# Substitutions in a nanobody modelled against a Balneolaceae PIN domain

The nanobody (VHH) covered a surface on a PIN domain-containing protein from Balneolaceae that comprised a hydrophobic patch, a proline-containing loop and the acidic C-terminal helix. All structures and binding outcomes reported here came from computation, and none was measured.

Target sequence: MTFLDTNICLDLLAKRSPWHEDAEQLVAFHIKKSMKLGVSTISIPILTFLLKRYHKEIDTKNVLCNLIKFIGLLDVNRKMTEAAINSTWKDIEDCMQYECARYHNALMIITRNKQDFNQSEIPVMTSAEWVKEFCN

Starting nanobody: QVQLVESGGGLVQAGGSLRLSCTASGRTSSIFAMAWFRQAPGKEREFLATVYTKSGTTYYMDSVKGRFTISRDKGKNTVYLQMDSLKPEDTAVYYCTANNLEDFDKYYWGQGTQVTVSS

Here is the predicted structure of the unmutated complex.
């Protein structure tokens, strides 16, 4: 399973240039090859806030409903949350996403900012790096 | 199916070096990553490093970065782990893994090779 950081999902949903093009190719490749994608449940309220505040033209519920048809919505439980709070990670949200990815056996994490995941035991790529490795 | 055979393990003095190798056979054409894990006695298995087969891009755990180097032989489905500045804490069974596109979520595992670092 390939795990998507919240910012990758935002690039897709809000079509944020230049990043959305590689993210779209990544998703299309996963769908075509029946390869699993995942996103954490904590990403949904964050995406909802960002879309409603900065992308008011977008029907937030509709785009989120469509997103989760193709991207698996992965649970974040108390144990993952406690692990993030007690961790050495600077950003608790990023650590919660990492713990979610780890629990659900992600092979890689896709993000715009690899430094946010510099303590990850899971390989980390940008969408551009992923497209270069798998699509070209 | 993919089969993996590790070699190059053994006994080495602290501060020394060792080179592990792993060769993949079987359905190797769709292998997209090869990696190394280790397991010390009484501990959980630990990821160390991976190499992606198309670009040669590598990823390392901080605990081994700068001391260990993952590389591969072009076209031979062989991955290496060069281990330098070895410490007694590096004593473990070292496992080679592969991932392929046909079984995207599956790790193929070798049988492991013992590395023992003496004081």
């Amino acid at each position: 399973m390939t795990f998507l950081d919240t910012n990758i999902c935002l690039d897709l949903l809000a079509k944020r240039s230049p990043w959305h093009e590689d993210a779209e190719q990544l998703v299309a490749f996963h769908i075509k090859k029946s390869m699993k994608l995942g996103v954490s449940t904590i990403s949904i309220p964050i995406l909802t806030f960002l879309l409603k505040r900065y992308h008011k033209e977008i029907d937030t519920k509709n785009v989120l409903c469509n997103l989760i048809k193709f991207i698996g919505l992965l649970d974040v439980n108390r144990k993952m949350t406690e692990a993030a709070i007690n961790s050495t990670w600077k950003d608790i949200e990023d650590c919660m996403q990492y713990e979610c990815a780890r629990y659900h056996n992600a092979l890689m994490i896709i993000t715009r900012n690899k430094q946010d995941f510099n303590q990850s035991e899971i390989p980390v790529m940008t969408s551009a790096e992923w497209v270069k490795e798998f699509c070209n | 199916q993919v089969q993996l055979v590790e070699s190059g393990g053994g006994l080495v003095q602290a501060g020394g070096s060792l080179r592990l190798s792993c060769t993949a056979s079987g359905r190797t054409s769709s292998i997209f990553a090869m990696a190394w894990f280790r397991q010390a006695p009484g501990k959980e298995r630990e990821f160390l490093a991976t190499v992606y087969t198309k670009s040669g891009t590598t990823y390392y755990m901080d605990s081994v970065k700068g001391r260990f180097t993952i590389s591969r032989d072009k076209g031979k489905n062989t991955v290496y782990l060069q281990m330098d500045s070895l410490k007694p804490e590096d004593t473990a069974v070292y496992y080679c893994t592969a991932n392929n596109l046909e079984d995207f979520d599956k790790y193929y595992w070798g049988q492991g090779t013992q590395v023992t670092v003496s004081s």

Residues were numbered sequentially along each chain, without an antibody numbering scheme. Initially, the binder's CDR1 and CDR3 met the hydrophobic patch formed by target M1, M35, L107, M108 and F134. CDR2 ran along the target's S120–M125 loop and reached its E133 and N136. A script chose the substitutions, and each candidate was built on and compared with the best design so far, termed the working design.

## 1. Candidate Y107F

When binding was assessed, the Y107F variant was predicted to bind less strongly than the working design. This CDR3 residue rested against target L107 with or without its hydroxyl, but binder F104 lost contact with target M1. Removing the hydroxyl may have shifted CDR3 subtly. Tyrosine was retained.

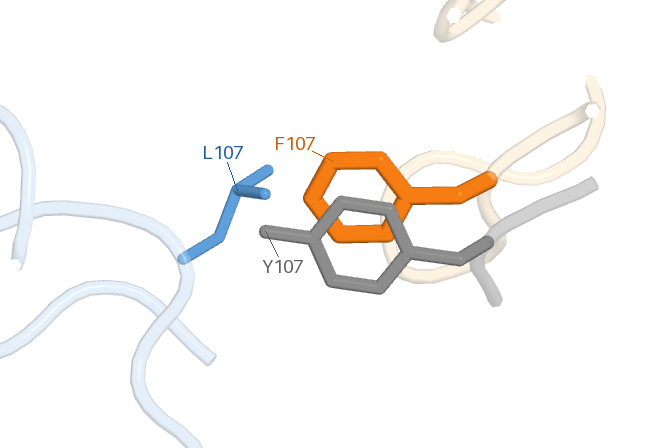
Y107F beside target L107, with the old side chain in gray, the new one in orange and target residues in blue. These views use one predicted model apiece and draw its polar contacts as dashes; the discussion ignores those that don't recur across predictions.

## 2. Candidate A33M+Y52W

A33M+Y52W amounted to a predicted upgrade in binding. In CDR1, A33 had made no consistent target contact, whereas methionine reached target L107 and P123. In CDR2, tryptophan preserved the tyrosine's contacts with target M125 and E133 and added P123.

Elsewhere, binder F32 gained target L107, binder F47 gained target E121, and binder S55 gained target K132. Binder Y59 lost its hydrogen bond and packing with target I122, and binder L101 lost target M35. The larger side chains plausibly buried more nonpolar surface, although their separate contributions were unresolved. Both were carried forward.

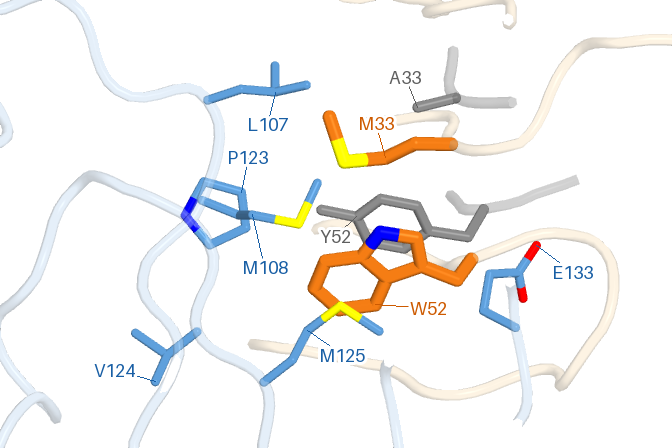
A33M+Y52W with target L107, M108, P123, V124, M125 and E133.

## 3. Candidate F104L

With F104L included, the binder was predicted to fall far short of the working design. The CDR3 phenylalanine had lain against target M35, L107 and F134, and the leucine variant could not be placed reliably on the target. Leucine is also hydrophobic, so this patch probably needed the ring's reach or flat shape. F104 was kept.

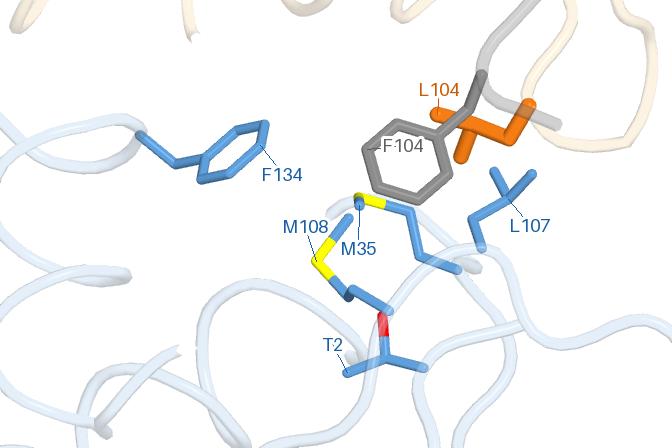
F104L with target T2, M35, L107, M108 and F134.

## 4. Candidate W52K+T53A

There was reason to expect that W52K+T53A would make binding much weaker. In CDR2, W52 had covered target P123, M125 and E133, while T53 only grazed E133. No dependable binding arrangement emerged for the variant. Lysine might in principle pair with the target glutamate, but it lacks the indole's broad face. That loss was the likelier cause, although the substitutions were not separated. Neither was adopted.

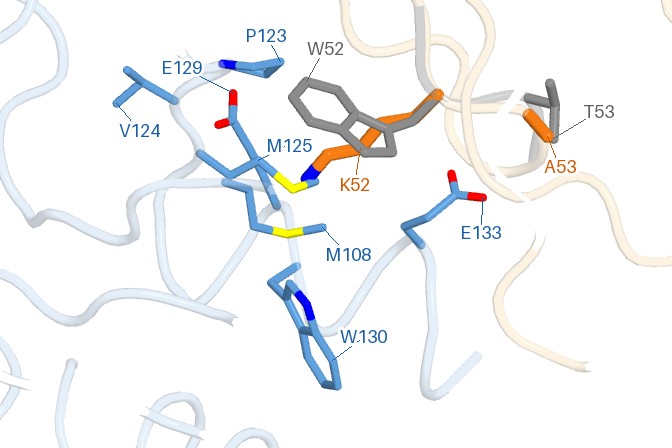
W52K+T53A laid onto the earlier design's pose, with target P123, M125, E129, W130 and E133.

## 5. Candidate F32G

Assessed for binding, the F32G variant was predicted to be far weaker than the working design. In CDR1, F32 had bridged target L107 and F134, and without it the position of the binder became uncertain. Glycine presumably left this hydrophobic surface uncovered and may also have loosened the loop. F32 stayed.

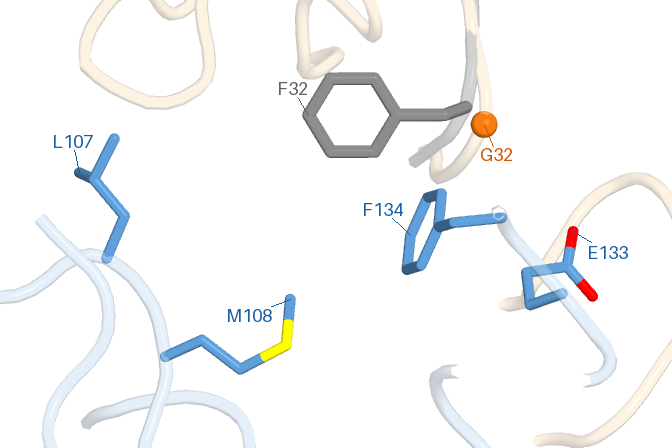
F32G with target L107, M108, E133 and F134.

## 6. Candidate G56T

G56T represented a downgrade in computed binding. Both glycine and threonine at this CDR2 position made only marginal contact with target E133, but binder T57 lost target E129 and binder D62 lost target N118. Glycine allows backbone angles that β-branched threonine disfavors, so the substitution may have distorted the turn. It was discarded.

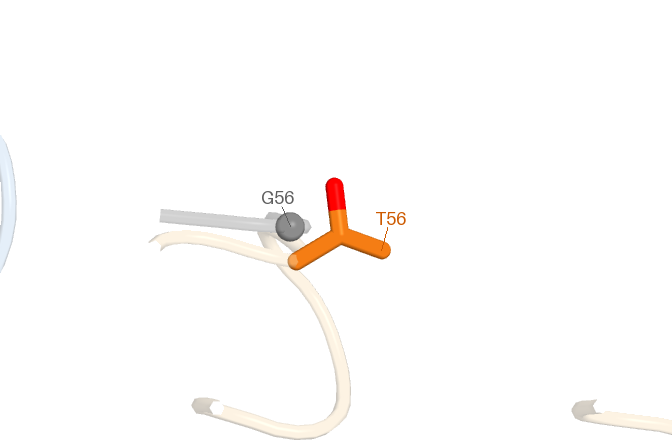
G56T, with no target residue close enough to be drawn.

## 7. Candidate T50F+W52V

Carrying T50F+W52V, the binder was expected to underperform the working design by a wide margin. Both CDR2 residues had touched target P123, and W52 also met target M125 and E133. The variant yielded no trustworthy complex. Phenylalanine may have crowded the proline, valine may have left a cavity, or both. The working design was unchanged.

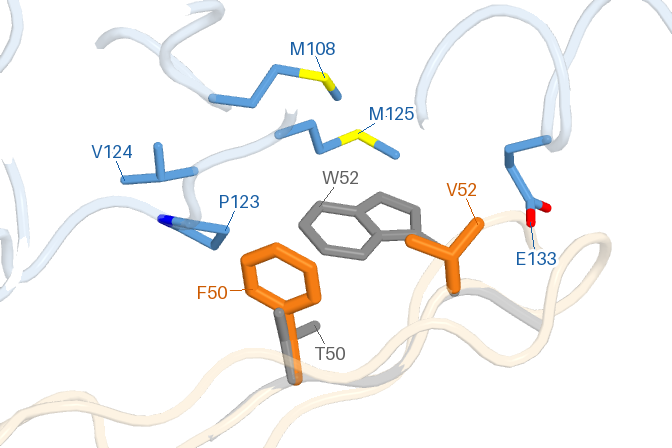
T50F+W52V laid onto the earlier design's pose, with target M108, P123, V124, M125 and E133.

## 8. Candidate S55L

The calculations gave reason to expect stronger binding with S55L. The CDR2 serine had contacted target K132 and E133, hydrogen-bonding to E133 through both its backbone and its side chain. Leucine kept the packing and the backbone bond, giving up only the hydroxyl's bond.

Binder G56 and T57 gained backbone hydrogen bonds to target E133, and binder W52 reached target F134. Contacts were lost between binder F32 and target L107, binder T57 and target E129, and binder D62 and target N118. The loop appeared to settle around the glutamate, with backbone bonds more than compensating for the hydroxyl. S55L entered the working design.

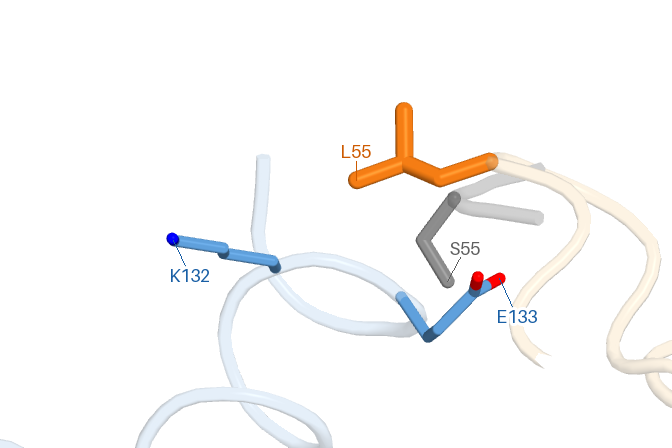
S55L with target K132 and E133.

## 9. Candidate T57N

In the binding assessment, the T57N variant was predicted to bind less strongly than the working design. The CDR2 threonine had engaged target E133 through packing and through backbone and side-chain hydrogen bonds. Asparagine retained only the side-chain bonding, and binder G56 also lost its backbone bond to that glutamate. New contacts of binder Y59 with target I122 and binder L101 with target F134 apparently did not compensate for the looser hold. T57 was retained.

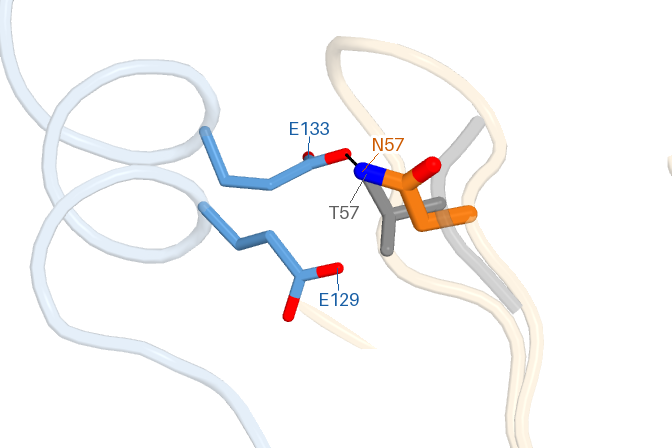
T57N with target E129 and E133.

## 10. Candidate L101P

L101P was a severe downgrade in modelled binding. The CDR3 leucine had rested against target M35, and the proline variant had no well-defined placement. Proline offers less hydrophobic reach and restricts the backbone, so it may have both removed this contact and reshaped the loop bearing binder F104. It was not adopted.

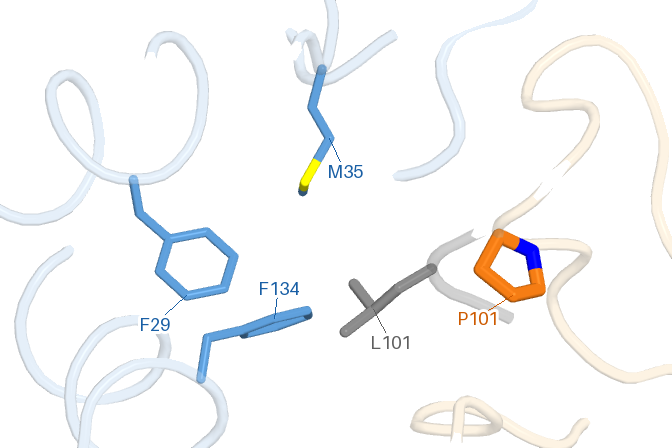
L101P laid onto the earlier design's pose, with target F29, M35 and F134.

## 11. Candidate T50L

With T50L present, predicted binding lagged far behind that of the working design. Threonine at this CDR2 position had sat against target P123, whereas the leucine variant could not be docked convincingly. Together with T50F+W52V, this suggested little room for a larger side chain beside the proline, even a hydrophobic one. T50 was kept.

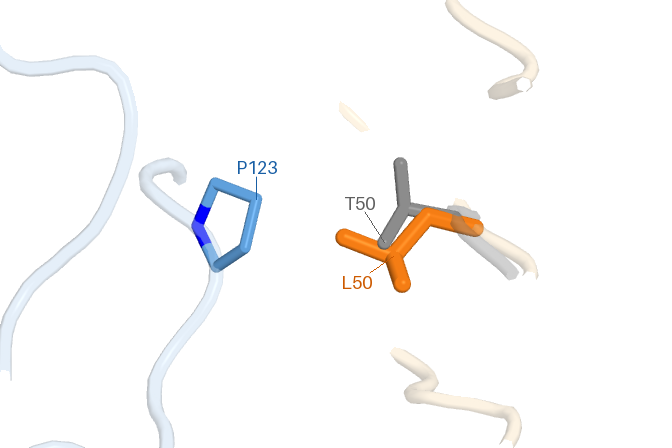
T50L with target P123.

## 12. Candidate Y59T

There were grounds to expect far weaker binding with Y59T. In CDR2, Y59 had lain along target P123 and V124 while hydrogen-bonding to the backbone of target S120. The variant's binding mode was unresolved. Threonine also carries a hydroxyl, but it was probably too short to reach that backbone or cover the loop. Tyrosine remained.

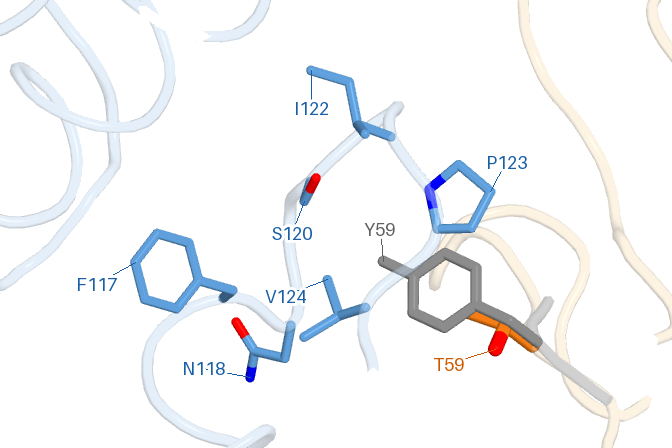
Y59T with target F117, N118, S120, I122, P123 and V124.

## 13. Candidate L55G

On assessment, the L55G variant was predicted to bind more strongly than the working design. Glycine gave up leucine's packing against target K132 and E133, kept the backbone hydrogen bond to E133 and added one to K132. Binder F32 regained target L107 and binder T57 regained target E129, while binder F104 lost target M1.

Since leucine had outranked serine and glycine outranked leucine, side-chain size did not explain the trend. Both steps added backbone hydrogen bonds from CDR2, suggesting that the fit of the turn mattered most. G55 was carried forward.

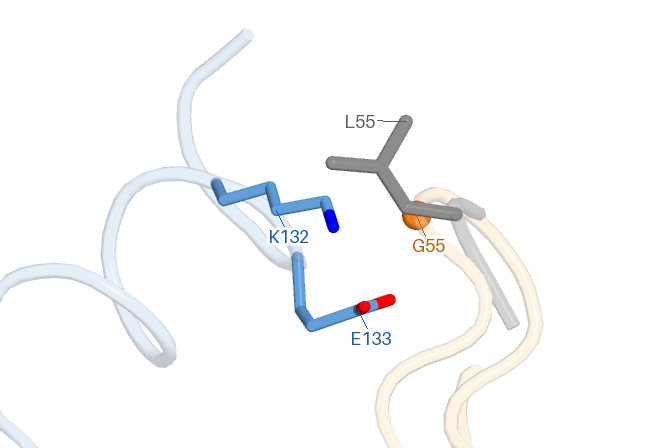
L55G with target K132 and E133.

## 14. Candidate T57V+L101V

T57V+L101V counted as a large downgrade in predicted binding. In CDR2, V57 preserved threonine's packing with target E129 and E133 and its backbone bond to E133, but could not form the side-chain hydrogen bond. Binder G55 also lost its bond to target K132. In CDR3, L101 had only brushed target M35 and F134, and valine made no consistent contact.

Placing a methyl where a hydroxyl had met a carboxylate was a plausible penalty, but shortening residue 101 could also have contributed. Both substitutions were dropped.

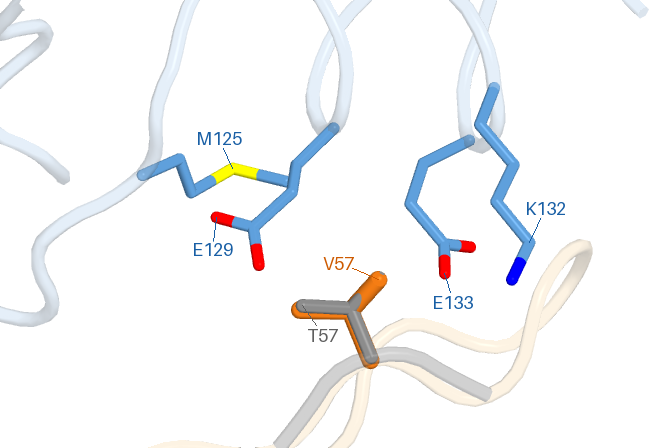
T57V with target M125, E129, K132 and E133.

## 15. Candidate Y59R

With Y59R in place, the binder was expected to trail the working design badly. The tyrosine's contacts with target P123 and V124 and its bond to the target S120 backbone gave way to an indeterminate complex. Arginine has length and hydrogen-bond donors but, like threonine, no aromatic ring. The two results suggested that this site favored a rigid ring with a polar tip. Y59 was retained.

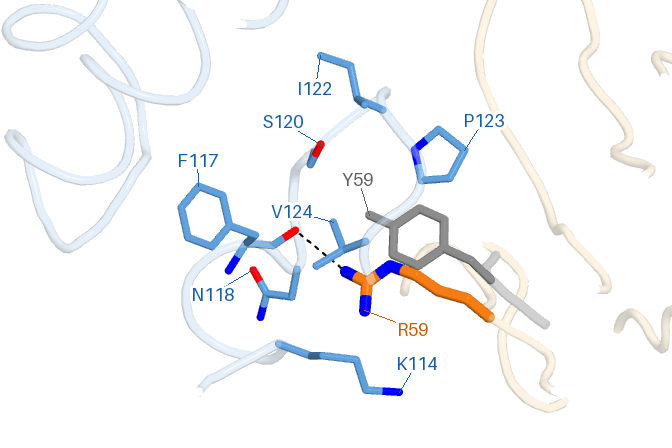
Y59R with target K114, F117, N118, S120, I122, P123 and V124.

## 16. Candidate T53W

There was reason to expect that T53W would leave binding about the same. Threonine and tryptophan alike only skimmed target E133. This CDR2 side chain probably pointed largely away from the interface, where extra bulk neither helped nor interfered. The substitution was not adopted.

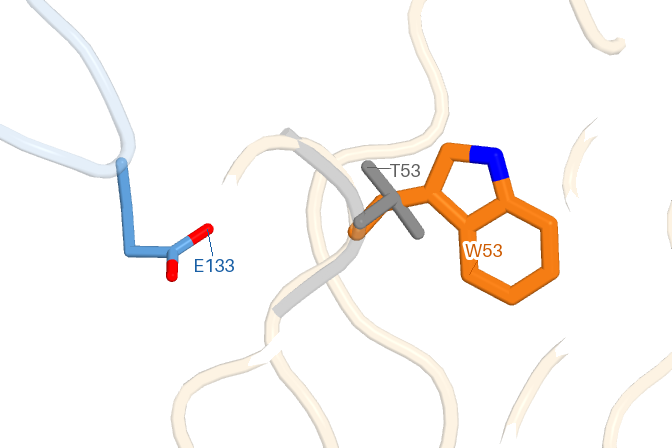
T53W with target E133.

## The final design and the target's preferences

The best design overall came from candidate 13 and carried A33M+Y52W+S55G, with position 55 having passed through leucine. It was predicted to bind far better than the starting nanobody, and its interface was modelled with confidence.

Final nanobody: QVQLVESGGGLVQAGGSLRLSCTASGRTSSIFMMAWFRQAPGKEREFLATVWTKGGTTYYMDSVKGRFTISRDKGKNTVYLQMDSLKPEDTAVYYCTANNLEDFDKYYWGQGTQVTVSS

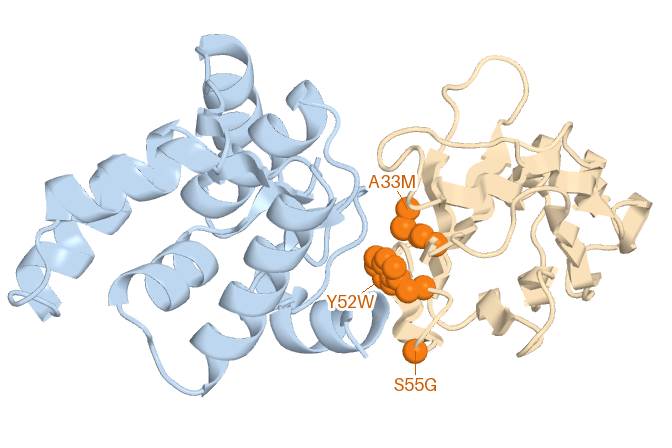
The whole final complex, with the target in pale blue, the binder in pale orange and side chains that differ from the start as orange spheres.

Over the target's M35, L107 and F134 patch, the predictions favored aromatic binder residues at 32 and 104, with tyrosine at 107 and leucine at 101. Along the target's S120–M125 loop, they favored a compact threonine at binder position 50 and a tyrosine at 59 able to both pack and hydrogen-bond. Binder M33 and W52, favored as a pair, added coverage between these surfaces.

At the target's C-terminal helix, the predictions favored a CDR2 turn that offered backbone hydrogen bonds to E133 from binder K54 through T57, with glycine at 55 and 56 and threonine's hydroxyl at 57. Binder position 53 tolerated bulk without predicted benefit. The changes to avoid, on these predictions, were removing the interface aromatic rings, enlarging residue 50, placing proline at 101 and disturbing the turn around target E133.